# Fitting an antibody to a strand surface of mixed chemistry

This site asks a binder to do two things at once. It is built mostly of β-strands in which acidic side chains lie close to greasy ones, so a partner must cover hydrocarbon without stranding a charge or leaving a backbone group unpaired. The target is a polymer-forming cytoskeletal protein from Pseudomonadota, and the binder is an antibody Fv. All structures here are modelled, so every effect on binding is a prediction rather than a measurement.

Target sequence: MSDTPRRRHADRISGSPTFIGDGTTLNGNLDCQGDLVVGGKVVGDCSVCGVVTLSEGGRWEGKLEANNAILAGEVEGTVLIREKLEIRKTARIKGTVQARVIAVAEGAVIDGEMAVTSGAPVVEYQEKRRS

Starting design: VH: EVQLVESGGGLVQPGRSLRLSCAASGFTFSESTMHWVRQVPGKGLEWVSGIYSRTGSKGYVKSVKGRFTISRDNAKNSLYLQMNSLRAEDTALYYCVKTKSDFKRNSFSTSWGQGTLVTVSS VL: DIQMTQSPSTLSASVGDRVTITCRASQSIFLFLAWYQQKPGKAPKFLIYKGSNLARGTPSRFSGSGDGTEFSLTISSLQPDDFATYYCLESLNWPSTFGQGTKVEIK

In silico complex, binder last:
């Protein structure tokens, strides 16, 4: 009777992301134990235990540390990901990037250096075209 | 064969200006990050400035920011350093440096010119 | 700006010795450290990138290690061609910073 979406509801409550919406500017350092979604602008250093998503239109200036990340916006600074990093075709990155595994979509622009700590090559792929 | 040939060095008085050039050949210049590195004779190396290949974004060491301007002309395979308001401490041998990363192979290479000497003294 | 401190400043060694040079960063530079060799009157020669990767043409007796703030360059059996000054370079973000150099002298 009660086994329908209770686990999903509990996951949403306990694992709901922190969201910094479009039109918001945060100046300062951020420690986030869960997931972080950035549609606005962050200026500072952040440490995130979970997944960071930088949306298209989002901007980050400073040092970004996280377990996993998906970058579609703009970054100026240092990106340090413990596990998996995906760089989408709209991403524009100035600075350095380090992750255990890095996937880069065709169309992304990276000015700086990348280091893959697993020793594997950077994975390049094509995103489907938007209509 | 990669060749980087610097020119434009010389003796100048403090407060004056000088423009360094670096002629590049033997590689795809437009795809390489370029730098200026200087060395006071008998002393260590100092990174001075860099310019990325893709966006043309630039960087400078603090002591030259606002006085020096790095630029590149990809049609002429040339790198430049405009040095204004020169000081005695800018006296050094200036190297043109190319760097290239290959992300797919996780590799990195550099090439250096022979340098051009700039002496700033009264 | 990141400060890079090399040690020792000068090192006297004999052919066949194992030589270790260290480089310390004032803050973490992760893996973004290179090593260069320079002989008098010559441009620096690229040896090692990203802490431990040998550049093309670097003899296998050279090795690099470390990450974060502590890095080492080791020459397993010093050869006559290895007497030179060695520099580390951090390349995390611009401006980049060289260490002050370590002169390896024959004795």
């Amino acid at each position: 009777m009660s086994d329908t979406p209770r686990r999903r509801h509990a996951d949403r409550i306990s694992g709901s992301p922190t969201f910094i919406g479009d039109g918001t500017t945060l100046n300062g350092n951020l420690d986030c134990q869960g997931d972080l979604v950035v549609g606005g602008k962050v200026v500072g250093d952040c440490s995130v235990c979970g997944v960071v998503t930088l949306s298209e239109g989002g901007r980050w200036e400073g040092k970004l540390e996280a377990n996993n990340a998906i970058l579609a916006g703009e970054v100026e600074g240092t990106v340090l990901i413990r596990e998996k990093l995906e760089i989408r075709k709209t991403a524009r990155i100035k600075g350095t990037v380090q992750a255990r595994v890095i996937a880069v979509a065709e169309g992304a622009v990276i000015d700086g250096e990348m280091a893959v700590t697993s020793g594997a090559p950077v994975v390049e792929y094509q995103e489907k075209r938007r209509s | 064969e990669v060749q980087l040939v610097e020119s434009g060095g010389g003796l100048v008085q403090p407060g004056r200006s000088l423009r360094l050039s670096c002629a590049a050949s033997g590689f795809t210049f437009s795809e390489s990050t370029m730098h200026w590195v200087r060395q006071v004779p008998g002393k260590g190396l100092e990174w001075v400035s860099g310019i990325y290949s893709r966006t043309g974004s630039k960087g400078y060491v603090k002591s030259v920011k606002g006085r020096f301007t790095i630029s590149r002309d990809n049609a002429k395979n040339s790198l430049y350093l405009q040095m204004n308001s020169l000081r005695a401490e800018d006296t050094a041998l200036y190297y043109c440096v190319k760097t290239k990363s290959d992300f797919k192979r996780n590799s990195f290479s550099t090439s250096w010119g022979q340098g051009t000497l700039v002496t700033v003294s009264s | 700006d990141i400060q890079m401190t090399q040690s020792p400043s000068t090192l006297s060694a004999s052919v066949g010795d194992r030589v270790t040079i260290t480089c310390r960063a004032s803050q973490s530079i992760f893996l973004f450290l290179a090593w260069y060799q320079q002989k008098p009157g010559k441009a620096p020669k690229f040896l090692i990138y990203k802490g431990s990767n040998l550049a093309r043409g670097t003899p296998s007796r050279f090795s690099g290690s470390g990450d974060g703030t502590e890095f080492s360059l080791t020459i397993s059996s010093l050869q006559p061609d290895d007497f030179a000054t060695y520099y580390c370079l951090e390349s995390l973000n611009w401006p980049s910073t060289f260490g002050q150099g370590t002169k390896v002298e024959i004795k």

Binder residues carry the prefix H: for heavy or L: for light, numbered sequentially along each chain, and unprefixed residues belong to the target. At the outset, the heavy chain's second binding loop (CDR-H2) meets Asp111, its third reaches Glu113, Met114 and Val122, and the light chain spreads over Thr78, Leu80, Thr96, Gln98 and the stretch from Glu113 to Ala115. Each variant is built on and compared with the current lead, initially the starting design.

## Contacts across both chains

The first variant has phenylalanine in place of H:Tyr52, leucine in place of H:Phe103 and glycine in place of L:Asn93. The tyrosine rests against Asp111 and Gly112, the phenylalanine covers Met114 and Val122, and the asparagine hydrogen-bonds to Thr78. For this variant, the predicted affinity declines sharply. No reliable complex emerges. Losing a hydroxyl, a ring or an amide could each matter, and the effects cannot be separated.

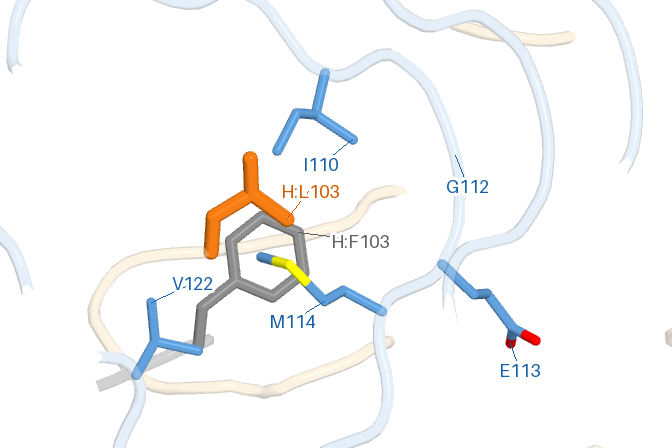
Leucine in place of H:Phe103 near Ile110, Met114 and Val122, with the old side chain gray, the new one orange and target residues blue. Dashes in these pictures mark polar contacts in a single prediction; the discussion ignores those that don't recur across predictions.

Next come tyrosine in place of L:Ser91, which grazes Thr96 and Glu113, and valine in place of L:Leu92, which leans on Thr96 and bonds to it through its own backbone. The prediction for this pair is no gain, no loss, so the lead stays. L:Tyr91 lies against Glu113 and L:Phe30 picks up Thr78, while L:Val92 keeps the backbone bond but loses the packing. These gains and losses may cancel.

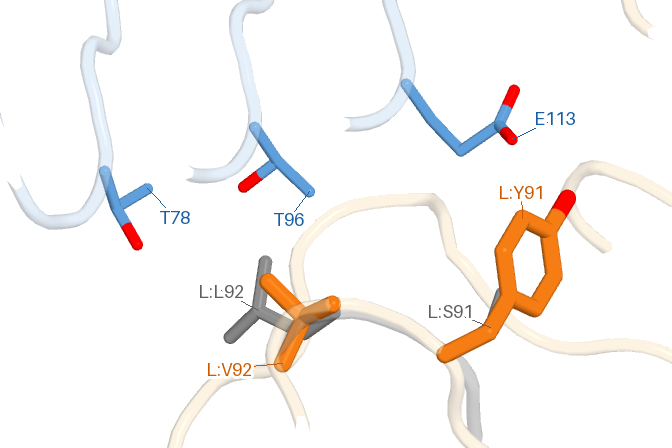
Valine in place of L:Leu92 and tyrosine in place of L:Ser91, beside Thr78, Thr96 and Glu113.

Another variant puts phenylalanine in place of H:Ser57, glutamate in place of H:Ser101 and asparagine in place of L:Ser91. These serines only brush the target, the first at Lys94, the second at Glu113 and the third at Thr96 and Glu113. Predicted binding after these swaps: greatly reduced. The model cannot place the antibody with confidence. A new carboxylate beside Glu113 could be repelled, though either larger side chain elsewhere might also crowd the interface.

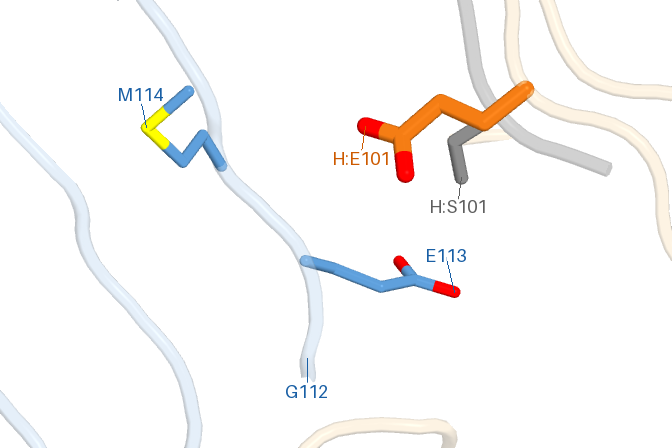
Glutamate in place of H:Ser101, laid onto the earlier pose near Gly112, Glu113 and Met114.

Isoleucine in place of H:Phe103 is tried alone, exchanging the ring over Met114 and Val122 for a branched hydrocarbon. Computed affinity, with the current lead as reference, is maintained, and the swap is set aside. Isoleucine keeps those partners and adds Ile110. Elsewhere, H:Ser53 bonds to Asp111 and H:Thr55 meets Lys94, while H:Tyr52 leaves Gly112. This patch apparently does not require an aromatic ring.

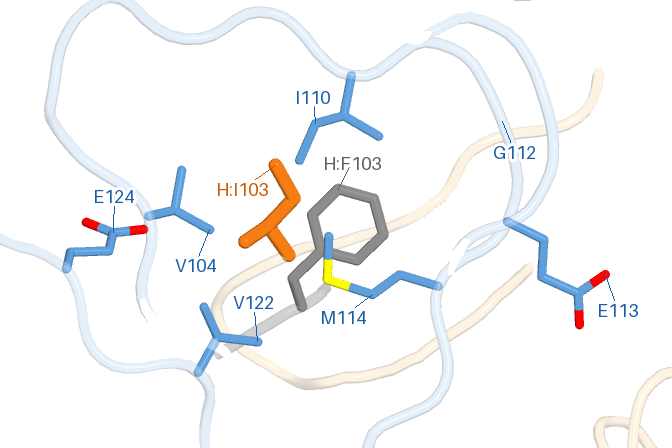
Isoleucine in place of H:Phe103 among Ile110, Met114, Val122 and Glu124.

Histidine in place of H:Arg54 arrives with tyrosine in place of L:Phe32 and threonine in place of L:Asn93. The arginine skims Ile110 and Asp111, the phenylalanine spans Thr96, Gln98, Glu113 and Ala115, and the asparagine bonds to Thr78. For this variant, modelled affinity falls steeply. There is no trustworthy pose to inspect. An added hydroxyl may fit poorly on a ring so closely surrounded, but the other swaps remain suspects.

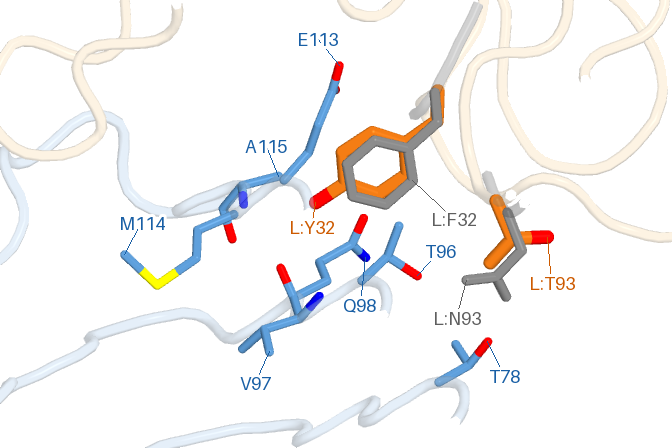
Tyrosine in place of L:Phe32 and threonine in place of L:Asn93, laid onto the earlier pose near Thr78, Thr96, Gln98 and Glu113.

## The surface around Glu113 and Met114

Leucine in place of H:Phe108 changes a residue that sits against Glu113. This variant is a keeper, predicted to bind better, and becomes the current lead. Leucine preserves the contact, and H:Thr55 now rests on Lys94. A glutamate has a hydrocarbon stem beneath its charged tip, and the smaller leucine may cover that stem while letting the heavy chain settle more comfortably.

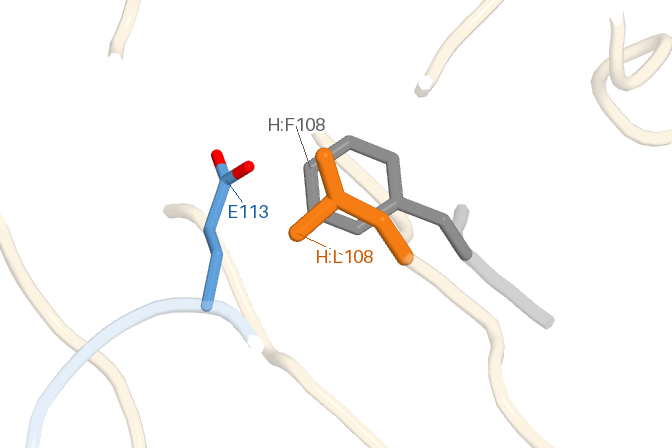
Leucine in place of H:Phe108 beside Glu113.

The next variant carries tyrosine in place of H:Ser53, tryptophan in place of H:Asn106 and valine in place of L:Lys50. In the current lead, the serine bonds to Asp111 and the asparagine lightly touches Met114 and Val116, while the lysine bonds to the Met114 backbone and lies along Ala115. Expected binding after these swaps: much weaker. No dependable arrangement is found. The large rings may not fit, and valine has no side-chain donor to offer the target's backbone.

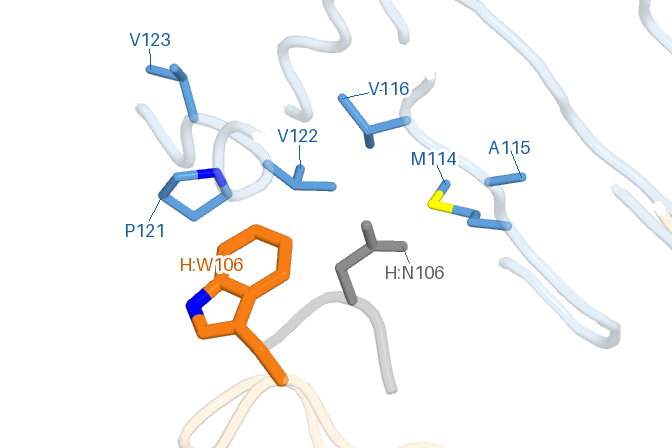
Tryptophan in place of H:Asn106, laid onto the earlier pose near Met114, Val116 and Val122.

Lysine in place of H:Arg54 is then combined with phenylalanine in place of H:Ser101 and isoleucine in place of H:Phe103. The arginine now lies against Val109 and Asp111, bonding to the latter through its own backbone. The serine bonds to the Gly112 backbone, and the phenylalanine covers Met114 and Val122. Predicted affinity, relative to the current lead, increases, and all three swaps carry forward.

H:Lys54 keeps the arginine's contacts, H:Phe101 trades the serine's bond for packing against Glu113 and Met114, and H:Ile103 adds Glu124 to the old partners. Since isoleucine alone made little difference earlier, the new ring is a plausible source of the gain, but no swap is isolated here.

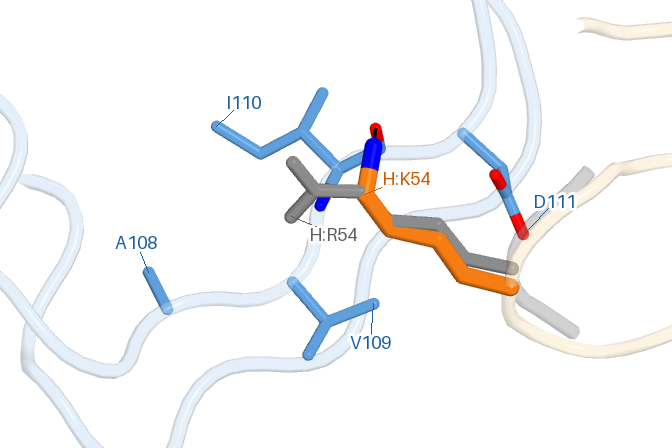
Lysine in place of H:Arg54 beside Val109, Ile110 and Asp111.

Phenylalanine in place of L:Leu31 enlarges a side chain resting on Gln98. For this variant, the predicted affinity drops heavily. The ring still meets Gln98 and also reaches Thr117, so the contacts do not explain the loss. Touching more of the target is not enough to make a better design.

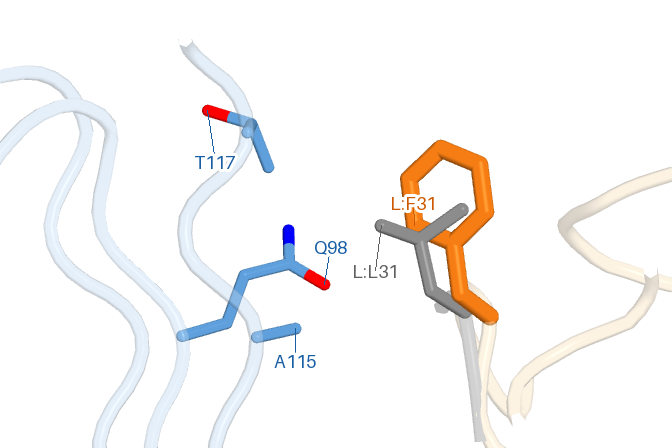
Phenylalanine in place of L:Leu31 near Gln98, Ala115 and Thr117.

Tryptophan in place of H:Phe101 widens the ring that covers Glu113 and Met114. This variant is dropped, as it is predicted to bind worse. Tryptophan retains only Met114, H:Ile103 loses its contact with that methionine, and L:Lys50 loses its backbone partner there. The larger ring probably displaces its neighbours, suggesting that the space suits phenylalanine but little more.

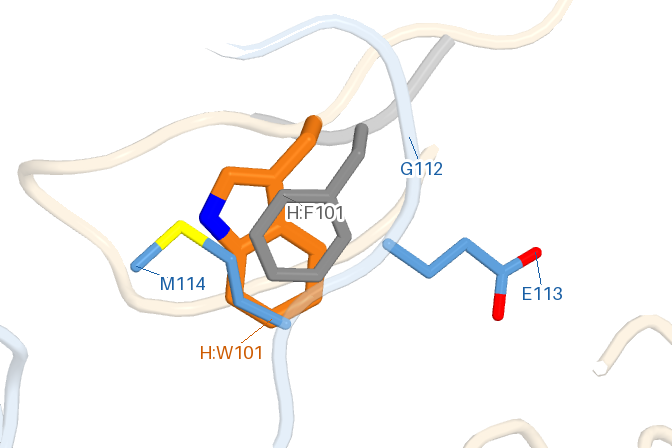
Tryptophan in place of H:Phe101 beside Gly112, Glu113 and Met114.

Glutamine in place of H:Asn106 adds a methylene to an amide that scarcely reaches Met114 and Val116. Modelled binding after this swap: improved, making it the current lead. Glutamine settles against Met114 and Val122, and L:Phe32 also gains Met114, although L:Leu31 leaves Gln98. The extra length likely helps enclose the methionine while keeping a polar tip that can face water.

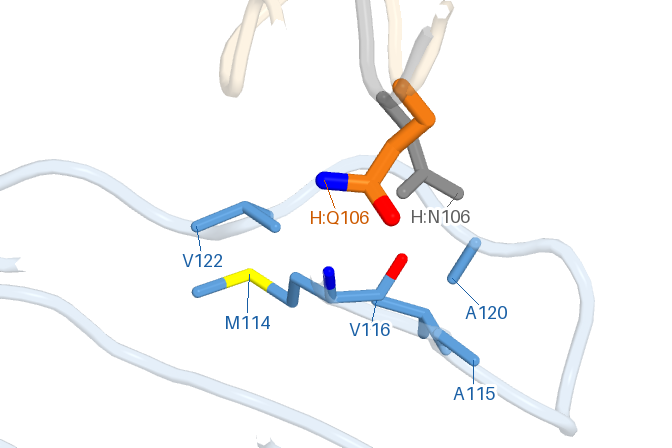
Glutamine in place of H:Asn106 near Met114, Val116 and Val122.

A further variant has aspartate in place of H:Leu108, leucine in place of L:Phe32 and asparagine in place of L:Ser91. All three old residues meet Glu113: the leucine packs against it, the serine now hydrogen-bonds to it, and the phenylalanine also covers Thr96, Gln98, Met114 and Ala115. Computed affinity, against the current lead, decreases greatly. The complex no longer has a credible pose. Charge repulsion, lost ring surface and a disturbed hydrogen bond are all possible causes.

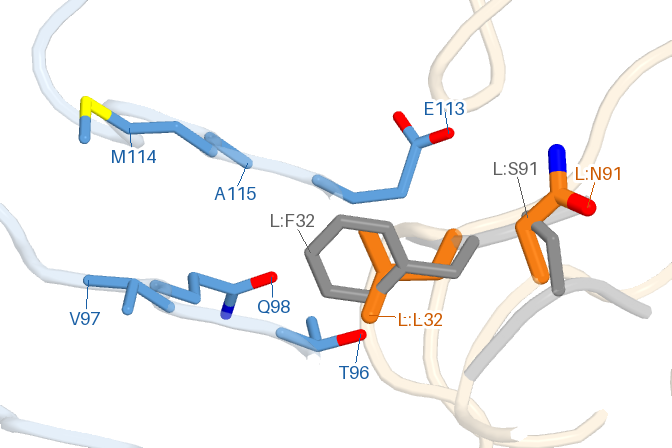
Leucine in place of L:Phe32 and asparagine in place of L:Ser91, near Thr96, Gln98, Glu113 and Met114.

## Asp111 and the polar contacts along the strands

Aspartate in place of H:Tyr52 changes a ring that now lies against Lys94 and Asp111. For this variant, the expected affinity declines severely. The model settles on no convincing complex. Aspartate might in principle pair with Lys94, but it removes the ring and brings negative charge close to Asp111, which probably outweighs any attraction.

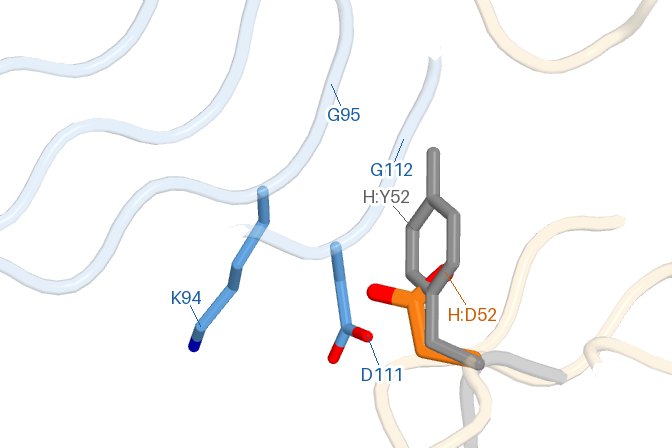
Aspartate in place of H:Tyr52, laid onto the earlier pose near Lys94 and Asp111.

Isoleucine in place of H:Tyr52 offers the same two target residues a purely hydrocarbon side chain. This variant is also dropped, with far weaker predicted binding. Isoleucine still touches Lys94 and Asp111, but H:Lys54 and H:Thr55 lose their hydrogen bonds to Asp111. Its branched shape may shift the loop out of register, so hydrophobicity alone seems insufficient.

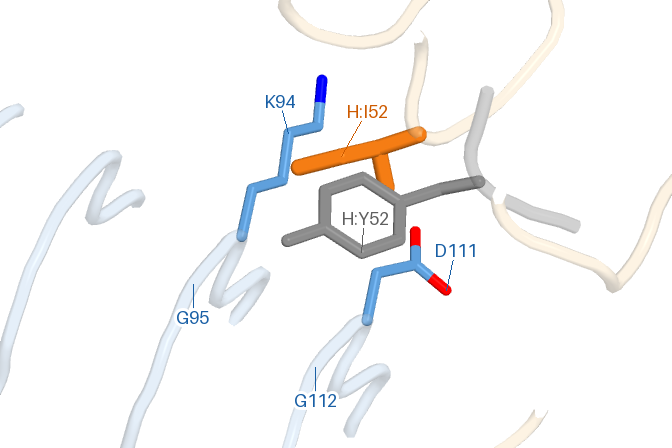
Isoleucine in place of H:Tyr52 beside Lys94 and Asp111.

Asparagine in place of H:Tyr52 presents Lys94 and Asp111 with a small, neutral amide. Predicted binding after this swap: reduced, though less drastically, and tyrosine stays. Asparagine keeps Asp111 but not Lys94. Together, these results suggest that tyrosine spans both residues while supporting the loop, and that a neutral amide does less harm than an acid or a branched hydrocarbon.

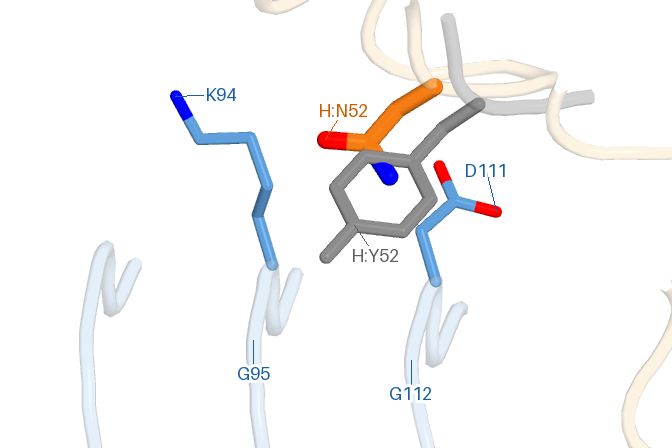
Asparagine in place of H:Tyr52 beside Lys94 and Asp111.

Glycine in place of H:Ser53 is paired with serine in place of L:Asn93. The old serine by now only grazes Asp111, and the asparagine bonds to Thr78. Modelled affinity, with the current lead as reference, increases, and both swaps are kept. H:Gly53 stays at the fringe of Asp111, while L:Ser93 gives up the bond and just brushes Thr78. The contacts do not account for the gain. Glycine may relax the loop, but neither swap can be credited alone.

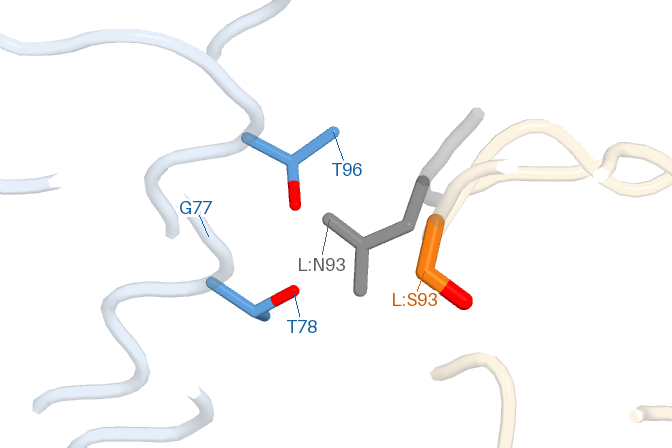
Serine in place of L:Asn93 near Gly77, Thr78 and Thr96.

Threonine in place of L:Lys50 shortens the side chain that bonds to the Met114 backbone and lies along Ala115. For this variant, the predicted affinity declines, so lysine remains. Threonine makes only glancing contact with Glu113, Met114 and Ala115. L:Leu31 gains Ala115 and a backbone bond to Gln98, but H:Thr55 loses its hold on Asp111. Lysine's reach probably helps position the whole antibody.

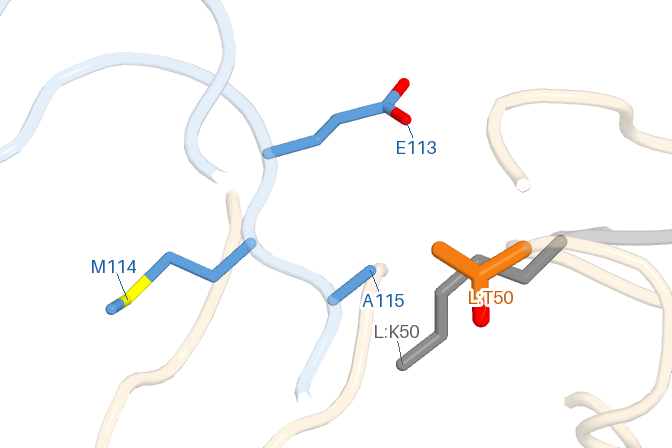
Threonine in place of L:Lys50 beside Glu113, Met114 and Ala115.

## The assembled interface

The best design overall carries H:Gly53, H:Lys54, H:Phe101, H:Ile103, H:Gln106, H:Leu108 and L:Ser93. It is predicted to bind far better than the starting design, and its interface is modelled with confidence.

Final design: VH: EVQLVESGGGLVQPGRSLRLSCAASGFTFSESTMHWVRQVPGKGLEWVSGIYGKTGSKGYVKSVKGRFTISRDNAKNSLYLQMNSLRAEDTALYYCVKTKFDIKRQSLSTSWGQGTLVTVSS VL: DIQMTQSPSTLSASVGDRVTITCRASQSIFLFLAWYQQKPGKAPKFLIYKGSNLARGTPSRFSGSGDGTEFSLTISSLQPDDFATYYCLESLSWPSTFGQGTKVEIK

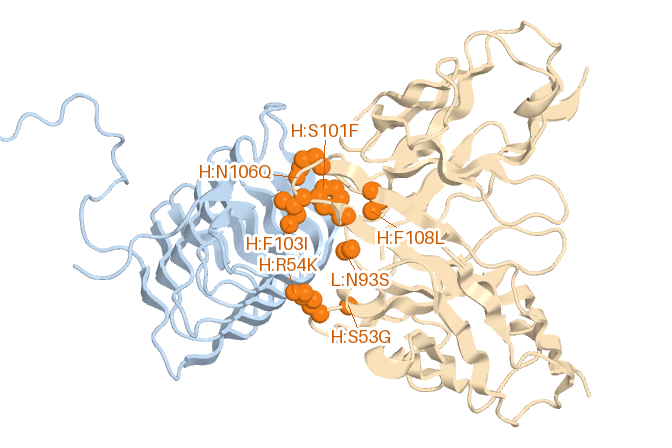
The whole final complex, with the target pale blue, the binder pale orange and the side chains that differ from the start as orange spheres.

## What this target wants

The predictions favor a close, moderately sized cover over Glu113 and Met114: phenylalanine at H:101 and L:32, leucine at H:108 and glutamine at H:106, with isoleucine or phenylalanine at H:103 reaching Val122. They also favor a long hydrogen-bond donor at L:50 for the Met114 backbone. At Asp111, the preferred arrangement is tyrosine at H:52, with H:Lys54 and H:Thr55 supplying hydrogen bonds. In the final model, L:Ser91 bonds to Glu113, H:Ser57 to Glu76 and the L:Leu92 backbone to Thr96, whereas the bond from L:93 to Thr78 appears dispensable.

The predictions disfavor tryptophan at H:101, phenylalanine at L:31, threonine at L:50 and every replacement tried at H:52. New acidic side chains near Asp111 or Glu113 also look unwise, although those near Glu113 appear only alongside other swaps. Above all, the models favor side chains that fill the available space without pulling their neighbours' hydrogen bonds apart.